Replacements in a minibinder against a cyanobacterial rhodanese domain-containing protein

Target sequence: MFTIPAPFKNRSEVSDLKERLDWGEPALTIIDVRDREAFNQSHITGAVSLPMDELVNRALNNFELIRDIYIYGATEKETALGVTKLRLAGYKKVAELVGGLNAWKASGYPVEG

Starting binder, 65 residues: DDEEFIEIVKEKMKEVKKEGFSEEVEKEFEEKMEEKMVDAIMEGKPFEEFKKLMEKEYEELKKKN

Structure prediction before any mutation:
């Protein structure tokens, strides 16, 4: 039924993430770096709200450095900045989610909010 | 490949922390380097060009002391 998930990639498609979630893979995290109001309005199901200015401190307090992390922001640049901040903080597996929430919704994948 | 950009910034931040700047100055410099790194990567700027930019920014930072 489900395909075997693709290996972790620095730039991941929404389908790559969806496949891993469908497999029930543990120890992966989805981070939404948009402001809290945007998160509350709509976000990827299971994502955690870590706005940019809280991102590094809250991630270090909650997630191990080897954890697989998928990030999306409001724009490609905001997403890239979030990736950069976490990699500088020592996170080894940090992926940009290409197209972010918009691509997720366009694929018909579940959202909360 | 962004790894060399990440590593050179990490090394520079270790140097900055050894200089004894205030936390606000350190944070401001780090944020500037993060932004410039993202811009460099998105623009396809050569690593050596980014490295020179970072060194220039560091020399400017040292003048504040």
């Amino acid at each position: 039924m489900f395909t075997i998930p693709a290996p972790f990639k620095n730039r991941s498609e929404v389908s790559d993430l969806k496949e891993r979630l469908d497999w029930g893979e543990p120890a992966l995290t989805i981070i939404d770096v948009r402001d809290r109001e945007a998160f509350n309005q709509s976000h990827i199901t299971g994502a955690v709200s870590l706005p940019m200015d809280e991102l590094v401190n809250r991630a270090l307090n909650n997630f191990e450095l080897i954890r697989d992390i998928y990030i999306y922001g409001a724009t490609e640049k905001e997403t890239a900045l979030g990736v950069t901040k976490l990699r500088l903080a020592g996170y080894k597996k940090v992926a940009e989610l290409v197209g972010g929430l918009n691509a997720w919704k366009a694929s018909g994948y579940p959202v909360e909010g | 490949d962004d790894e060399e950009f990440i590593e050179i910034v990490k090394e520079k931040m270790k140097e900055v922390k050894k200089e004894g700047f205030s936390e606000e100055v350190e944070k401001e410099f780090e944020e500037k380097m993060e932004e410039k790194m993202v811009d460099a990567i998105m623009e396809g700027k050569p690593f050596e060009e980014f490295k020179k930019l970072m060194e220039k920014e560091y020399e400017e930072l040292k003048k504040k002391n």

The site was a helical stretch of the target, with the charged E76 and K77 at one end, A80, L81, T84 and K85 along the middle, and R87 and L88 at the other end. The binder's first helix met R87 and L88 through I6 and reached L88 through V9 and K10. Its second helix ran along the site, presenting E34, E35, M37, V38, D39 and M42. Every structure and outcome here was computed, and none was measured. Each trial was built on the current lead, initially the starting binder, and compared with it. Replacements always refer to binder positions.

Trial 1 changed D to A at position 2, a loop residue that only grazed the target's R87. Predicted binding was reduced, and the replacement was dropped. A2 grazed R87 too, so the contacts did not explain the result, although removing a negative charge near an arginine may have cost some longer-range attraction.

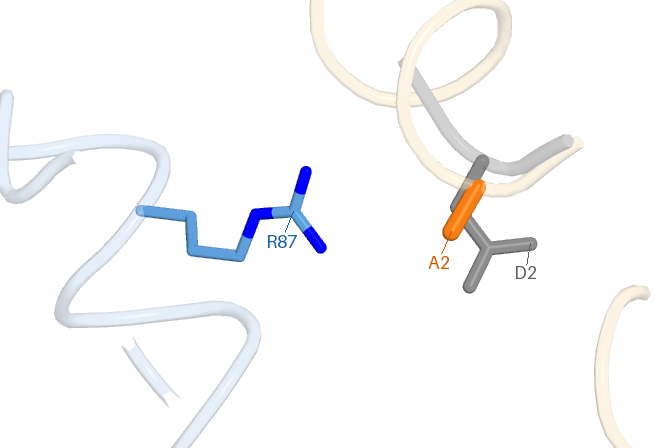
D to A at position 2 beside the target's R87, with the old side chain gray, the new one orange and target residues blue. These views use one predicted model apiece and draw its polar contacts as dashes; the text goes by what most predictions agree on, which may be fewer bonds.

Trial 2 made three replacements in the second helix: E to D at position 35, V to M at 38 and D to E at 39. Both acids had formed salt bridges with the target's K77, while V38 had rested against its A80, L81 and T84. Predicted binding fell sharply, and the set was discarded. No reliable bound arrangement emerged. A long methionine may have fitted poorly in the valine's place, or the altered acids may have missed K77.

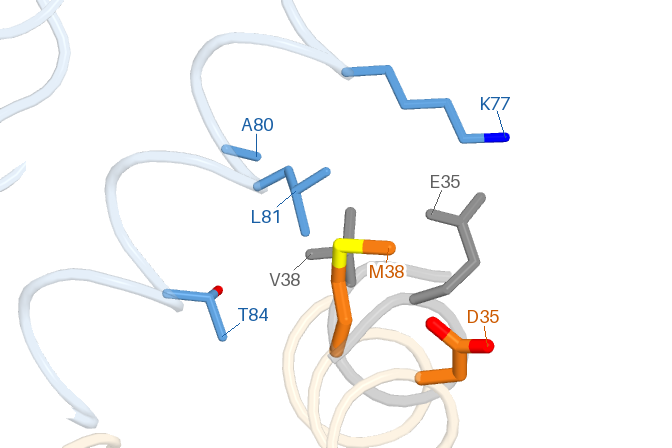
V to M at position 38 and E to D at 35, with target K77, A80, L81 and T84.

In trial 3, M became K at position 42, where the methionine had lain against the target's E76 and K77. This was expected to reduce affinity and was not kept. K42 formed a salt bridge with E76 but no longer lay against K77, and the binder's D2 gained a bridge to the target's R87. Exposed ion pairs compete with water, and these probably did not repay the loss of nonpolar contact and the placing of a positive charge near K77.

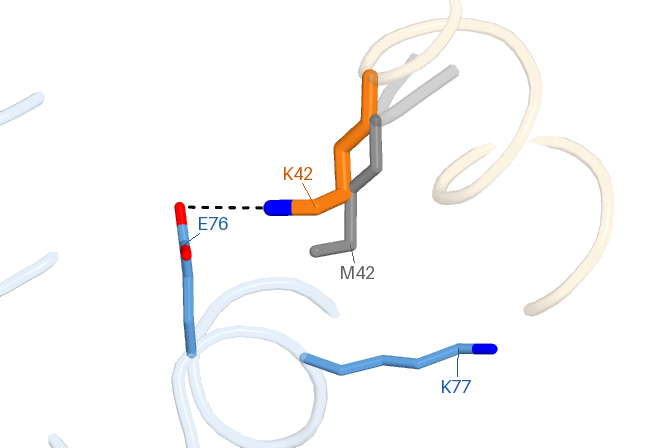
M to K at position 42, with target E76 and K77.

Trial 4 combined V to T at position 9 with P to S at 46. V9 had touched the target's L88, and P46, in a loop, had made no lasting contact with the target. Predicted binding was improved, and this variant became the current lead. T9, similar to valine in size and branching, still touched L88, while S46 stayed out of the interface. The contacts offered no clear explanation, and neither replacement could be credited alone.

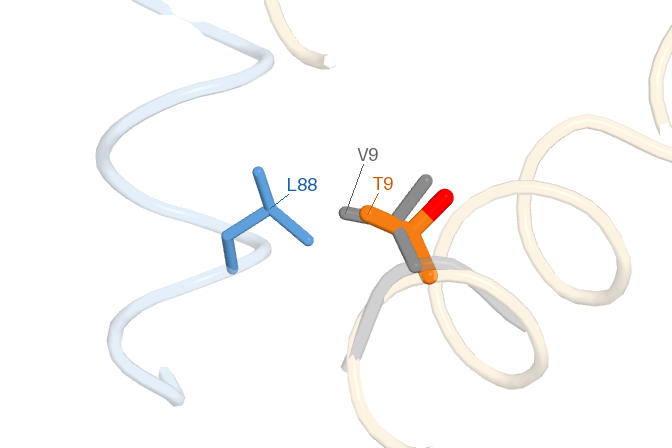
V to T at position 9, with target L88.

Trial 5 changed E to R at position 34 and V to I at 38. E34 had lain against the target's T84, K85 and L88 and formed a salt bridge with K85, and V38 had covered A80, L81 and T84. The pair was expected to reduce affinity greatly, so the current lead stood. The model could not place the binder with confidence. Arginine probably brought bulk and like charge toward K85, and isoleucine may have added to the crowding.

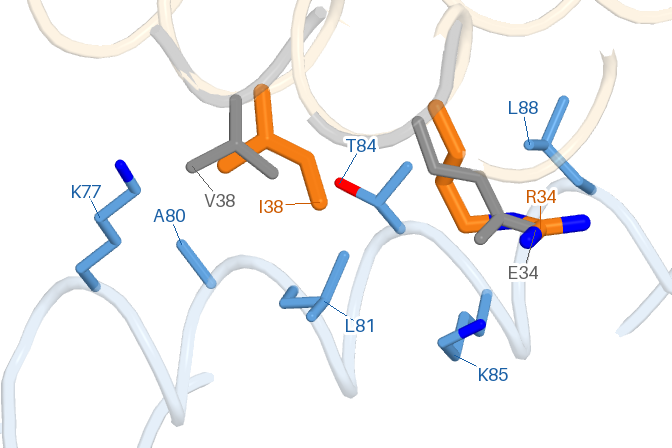
E to R at position 34 and V to I at 38, overlaid on the earlier design's pose, with target K77, A80, L81, T84, K85 and L88.

Trial 6 introduced K to I at position 10, E to M at 35 and V to I at 38. On the target, K10 had touched L88, E35 by now only brushed K77 and L81, and V38 had sat on A80, L81 and T84. A large reduction in predicted binding ruled the variant out. The binder shifted, bringing I10 against the target's T84 and R87 and I38 against K77, while M35 had no steady partner. The binder's I6, T9 and E34 all lost L88. Its E3 hydrogen-bonded to the target's N10, and its D2 paired with the target's R11 but approached the like-charged E96. These scattered polar contacts seemed a poor exchange for covering a leucine.

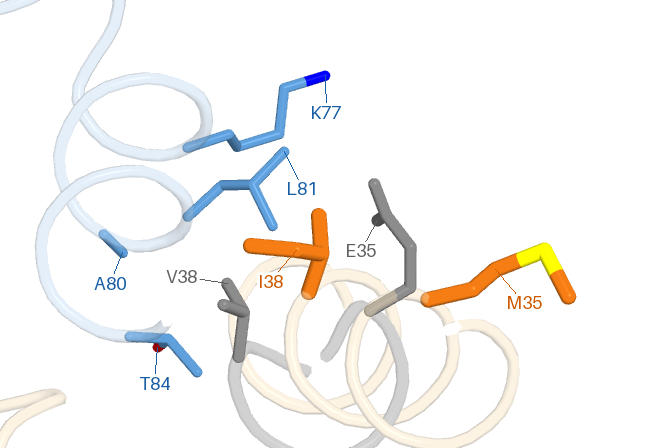
V to I at position 38 and E to M at 35, with target K77, A80, L81 and T84.

Trial 7 took E to D at position 35, M to S at 37 and D to K at 39. E35 had been in light contact with the target's K77 and L81, M37 had leaned on T84 and L88, and D39 had paired with K77. Predicted binding was much reduced, and none of the three was retained. The complex had no dependable geometry. Serine would have offered little of methionine's nonpolar surface, and lysine could have repelled K77, so either might have contributed.

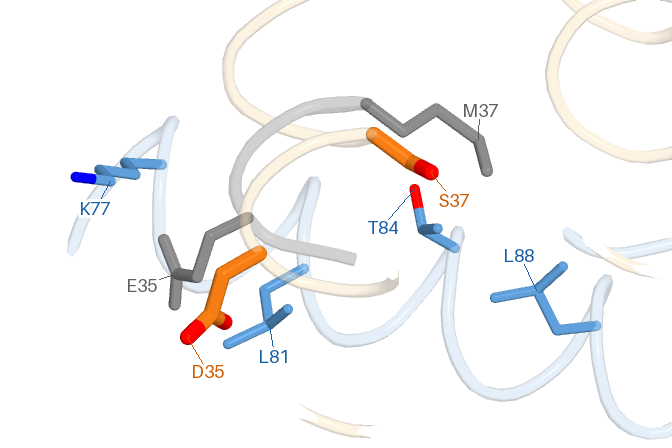
M to S at position 37 and E to D at 35, with target K77, L81, T84 and L88.

In trial 8, E became K at position 3, E became R at 34 and M became R at 37. E3 had skimmed the target's R87, E34 and M37 had shared T84 and L88, and E34 had also bridged to K85. The current lead stayed, because predicted binding dropped steeply. The binder's placement was again uncertain. The added positive charges were probably ill suited to a surface already bearing K85 and R87.

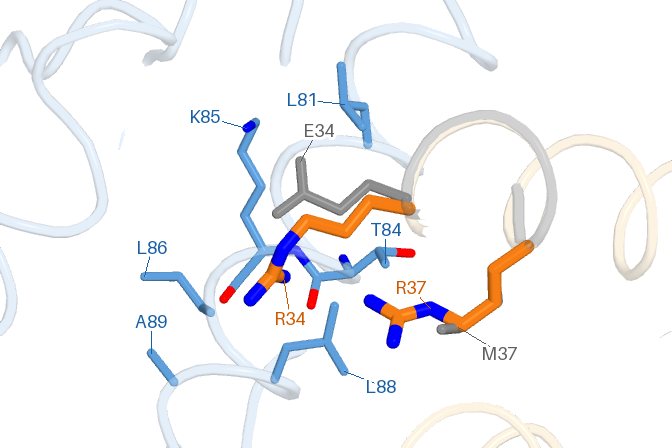
E to R at position 34 and M to R at 37, overlaid on the earlier design's pose, with target L81, T84, K85, L86, L88 and A89.

Trial 9 paired V to A at position 38 with D to E at 39, altering the residue over the target's A80, L81 and T84 and the acid bridging to K77. Together they were expected to reduce affinity substantially and were set aside. E39 kept the salt bridge and also lay along K77, and the binder's M42 reached A80. A38, however, touched only A80. Lost coverage of L81 and T84 was the likelier cause, although the two replacements were not separated.

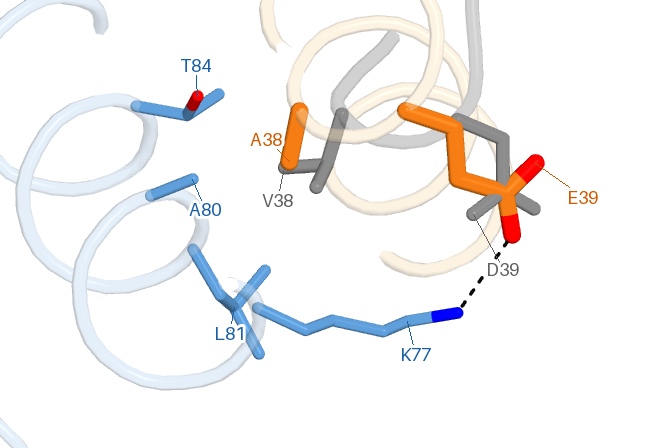
V to A at position 38 and D to E at 39, with target K77, A80, L81 and T84.

Trial 10 changed only I to L at position 6, which had rested against the target's R87 and L88. Predicted binding was reduced, and isoleucine stayed. L6 touched the same residues, so the contacts left the loss unexplained. Isoleucine branches closer to the backbone than leucine, and that shape may have fitted more snugly.

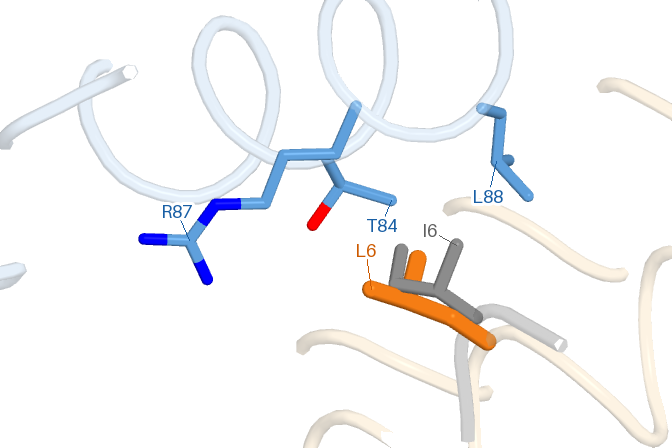
I to L at position 6, with target T84, R87 and L88.

Trial 11 brought E to R at position 3, E to H at 34 and E to W at 35. E3 had been at the fringe of the target's R87, E34 against T84, K85 and L88, and E35 at the fringe of K77 and L81. The result was a severe reduction in predicted binding, and the variant was rejected. No trustworthy model of the complex was obtained. Removing acids opposite a basic surface and inserting rigid rings close to the target helix were both plausible causes.

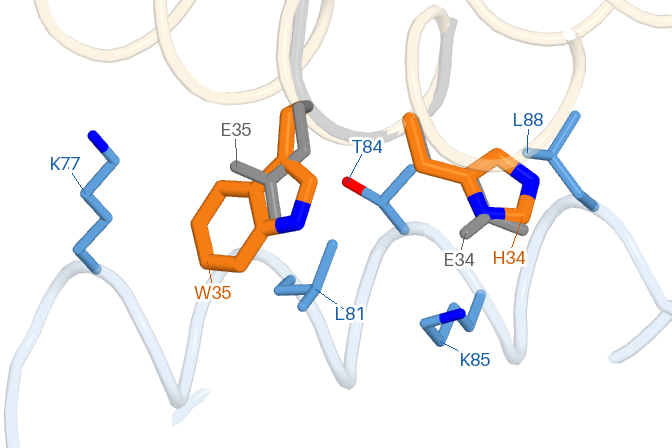
E to H at position 34 and E to W at 35, with target K77, L81, T84, K85 and L88.

Trial 12 tested M to F at position 42, the residue lying against the target's E76 and K77. Predicted binding was essentially unchanged, and the current lead kept its methionine. F42 preserved both contacts and extended to A80. Taken with the lysine in trial 3, this suggested that the position preferred a nonpolar side chain but gained little from a larger one.

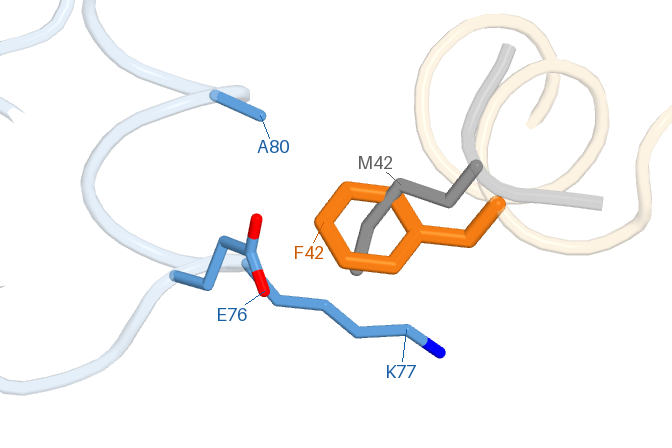
M to F at position 42, with target E76, K77 and A80.

Trial 13 changed K to R at position 10 and D to F at 39. K10 had contacted the target's L88, and D39 had formed the salt bridge with K77. The combination was expected to reduce affinity and was not carried forward. R10 stayed against L88 and added a hydrogen bond to its backbone. F39 found no stable partner, and the binder's E34 lost its contact with L88. Giving up the K77 bridge may have outweighed any benefit from the hydrogen bond.

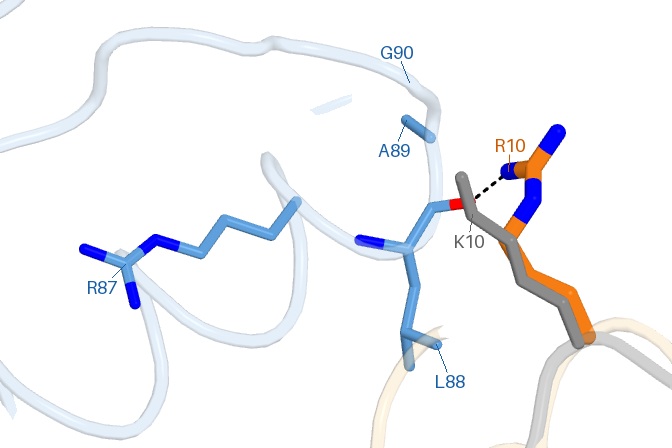
K to R at position 10, with target R87, L88, A89 and G90.

Trial 14 made the single replacement E to A at position 34, where the glutamate had touched the target's T84, K85 and L88 and paired with the charge of K85. This was expected to enhance affinity, and the variant took over as the current lead. A34 made only glancing contact with L81, T84, K85 and L88, and the salt bridge was gone. The position probably had little room, so that a small, helix-favoring residue let the two surfaces settle together without partly burying a charge. That reading also fitted the poor results of the variants carrying arginine or histidine here.

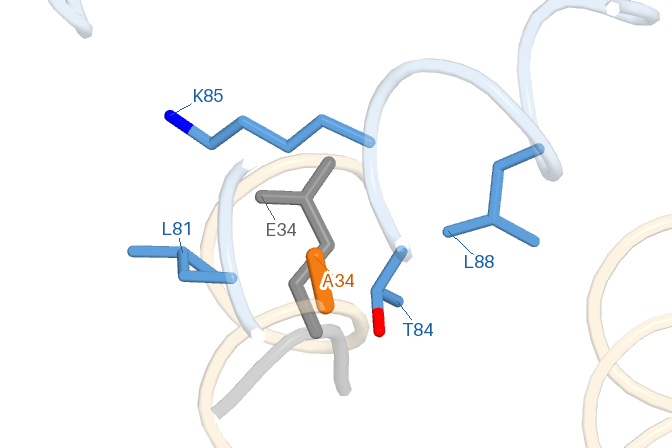
E to A at position 34, with target L81, T84, K85 and L88.

Trial 15 combined I to E at position 6, E to K at 35 and V to E at 38. On the target side, I6 had met R87 and L88, E35 now rested on L81, and V38 had met A80, L81 and T84. Predicted binding was far weaker, leaving the current lead in place. The binder had no well-defined position on the target. Acids at 6 and 38 would have had to shed water against largely nonpolar patches, and K35 may have been repelled by the target's nearby K77.

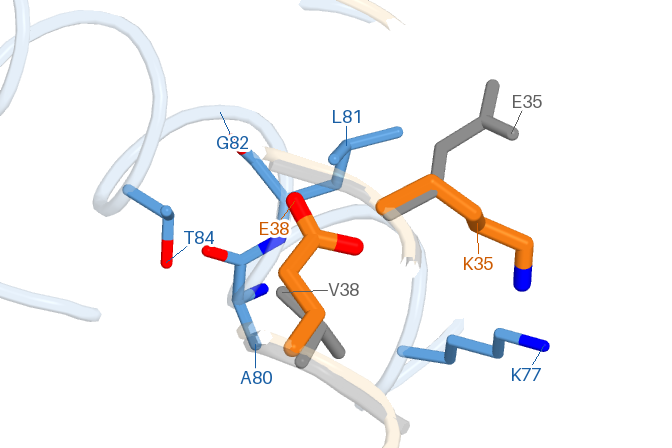
V to E at position 38 and E to K at 35, overlaid on the earlier design's pose, with target K77, A80, L81, G82 and T84.

In trial 16, E became D at position 3, I became L at 6 and V became A at 38. E3 had been just within reach of the target's R87, I6 had lain on R87 and L88, and V38 on A80, L81 and T84. These replacements were expected to reduce affinity by a wide margin and were abandoned. D3 bridged to R87 and L6 kept the isoleucine's partners, but A38 again reached only A80. Elsewhere, the binder's E31 paired with the target's K85 and M42 touched A80, while M37 lost L88. New salt bridges apparently could not offset the thinner nonpolar contact at the center.

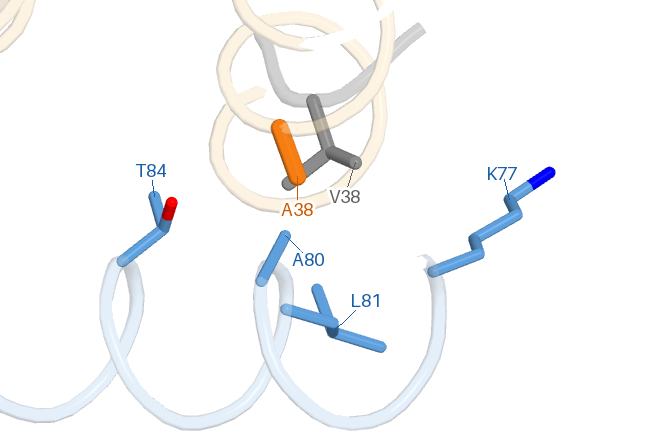
V to A at position 38, with target K77, A80, L81 and T84.

Trial 17 changed K to R at position 10, E to D at 26 and E to D at 31. K10 had touched the target's L88, E26 had made no persistent target contact, and E31 had only brushed K85. Predicted binding was improved, and all three replacements passed into the current lead. R10 again lay against L88 and hydrogen-bonded to its backbone, this time with the binder's D39 intact. D31 formed a salt bridge with K85, the binder's A34 settled against the same lysine, and D26 remained outside the interface. The hydrogen bond and the salt bridge may both have helped, but their shares were unknown.

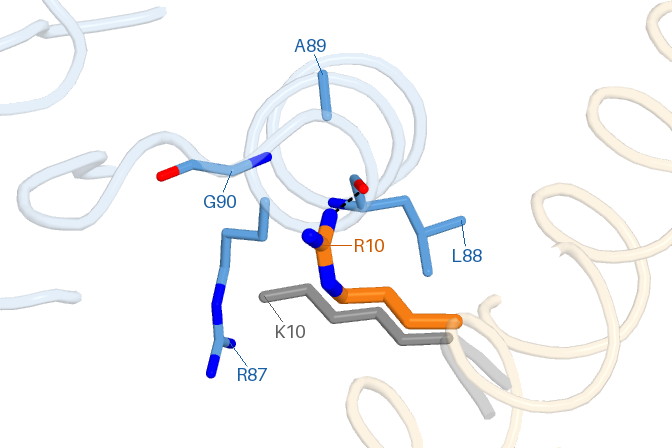
K to R at position 10, with target R87, L88, A89 and G90.

Trial 18 took R to L at position 10 and A to L at 34. R10 had held the target's L88 by both contact and a backbone hydrogen bond, and A34 had sat against K85. Predicted binding was greatly reduced, and neither replacement was kept. The model gave no convincing bound structure. A leucine side chain could not donate the hydrogen bond at position 10, and it was probably too large for position 34.

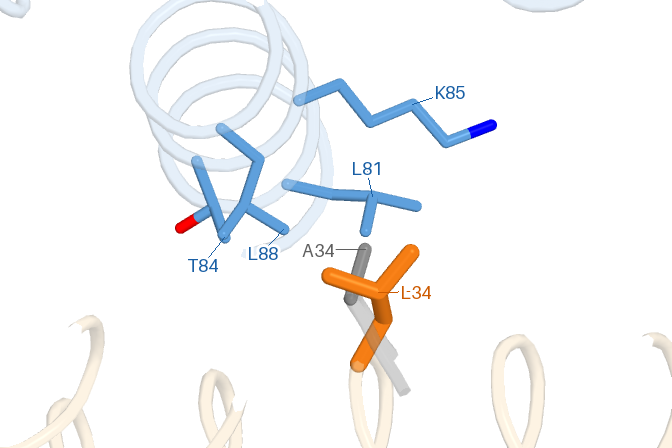
A to L at position 34, with target L81, T84, K85 and L88.

The best design overall came from trial 17. Relative to the start, it carried V to T at position 9, K to R at 10, E to D at 26 and 31, E to A at 34 and P to S at 46. Its predicted binding was greatly improved, and its interface was modelled with confidence.

Final binder: DDEEFIEITREKMKEVKKEGFSEEVDKEFEDKMAEKMVDAIMEGKSFEEFKKLMEKEYEELKKKN

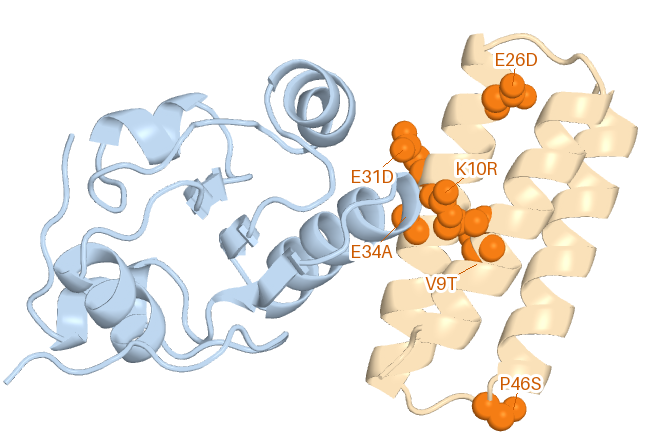
The whole final complex, with the target pale blue, the binder pale orange and side chains that differ from the start as orange spheres.

For this target, the predictions favored a close, mostly nonpolar fit along one helix, with polar contacts around it. The target's L88 was surrounded by the binder's I6, T9, R10, M13 and M37, with M37 also covering T84. Isoleucine did better than leucine at position 6, and arginine at 10 could reach the L88 backbone. Valine suited position 38, over the target's A80, L81 and T84, with the binder's E35 alongside on L81. Every variant that replaced this valine fared much worse, although each carried other replacements too. Position 34 favored a small alanine, and position 42 accepted methionine or phenylalanine. Acids sat well at 31 and 39, opposite the target's K85 and K77.

The predictions argued against bulk at position 34, a change of size or polarity at 38, positive charges facing the target's K77, K85 and R87, and giving up nonpolar contact for an extra salt bridge.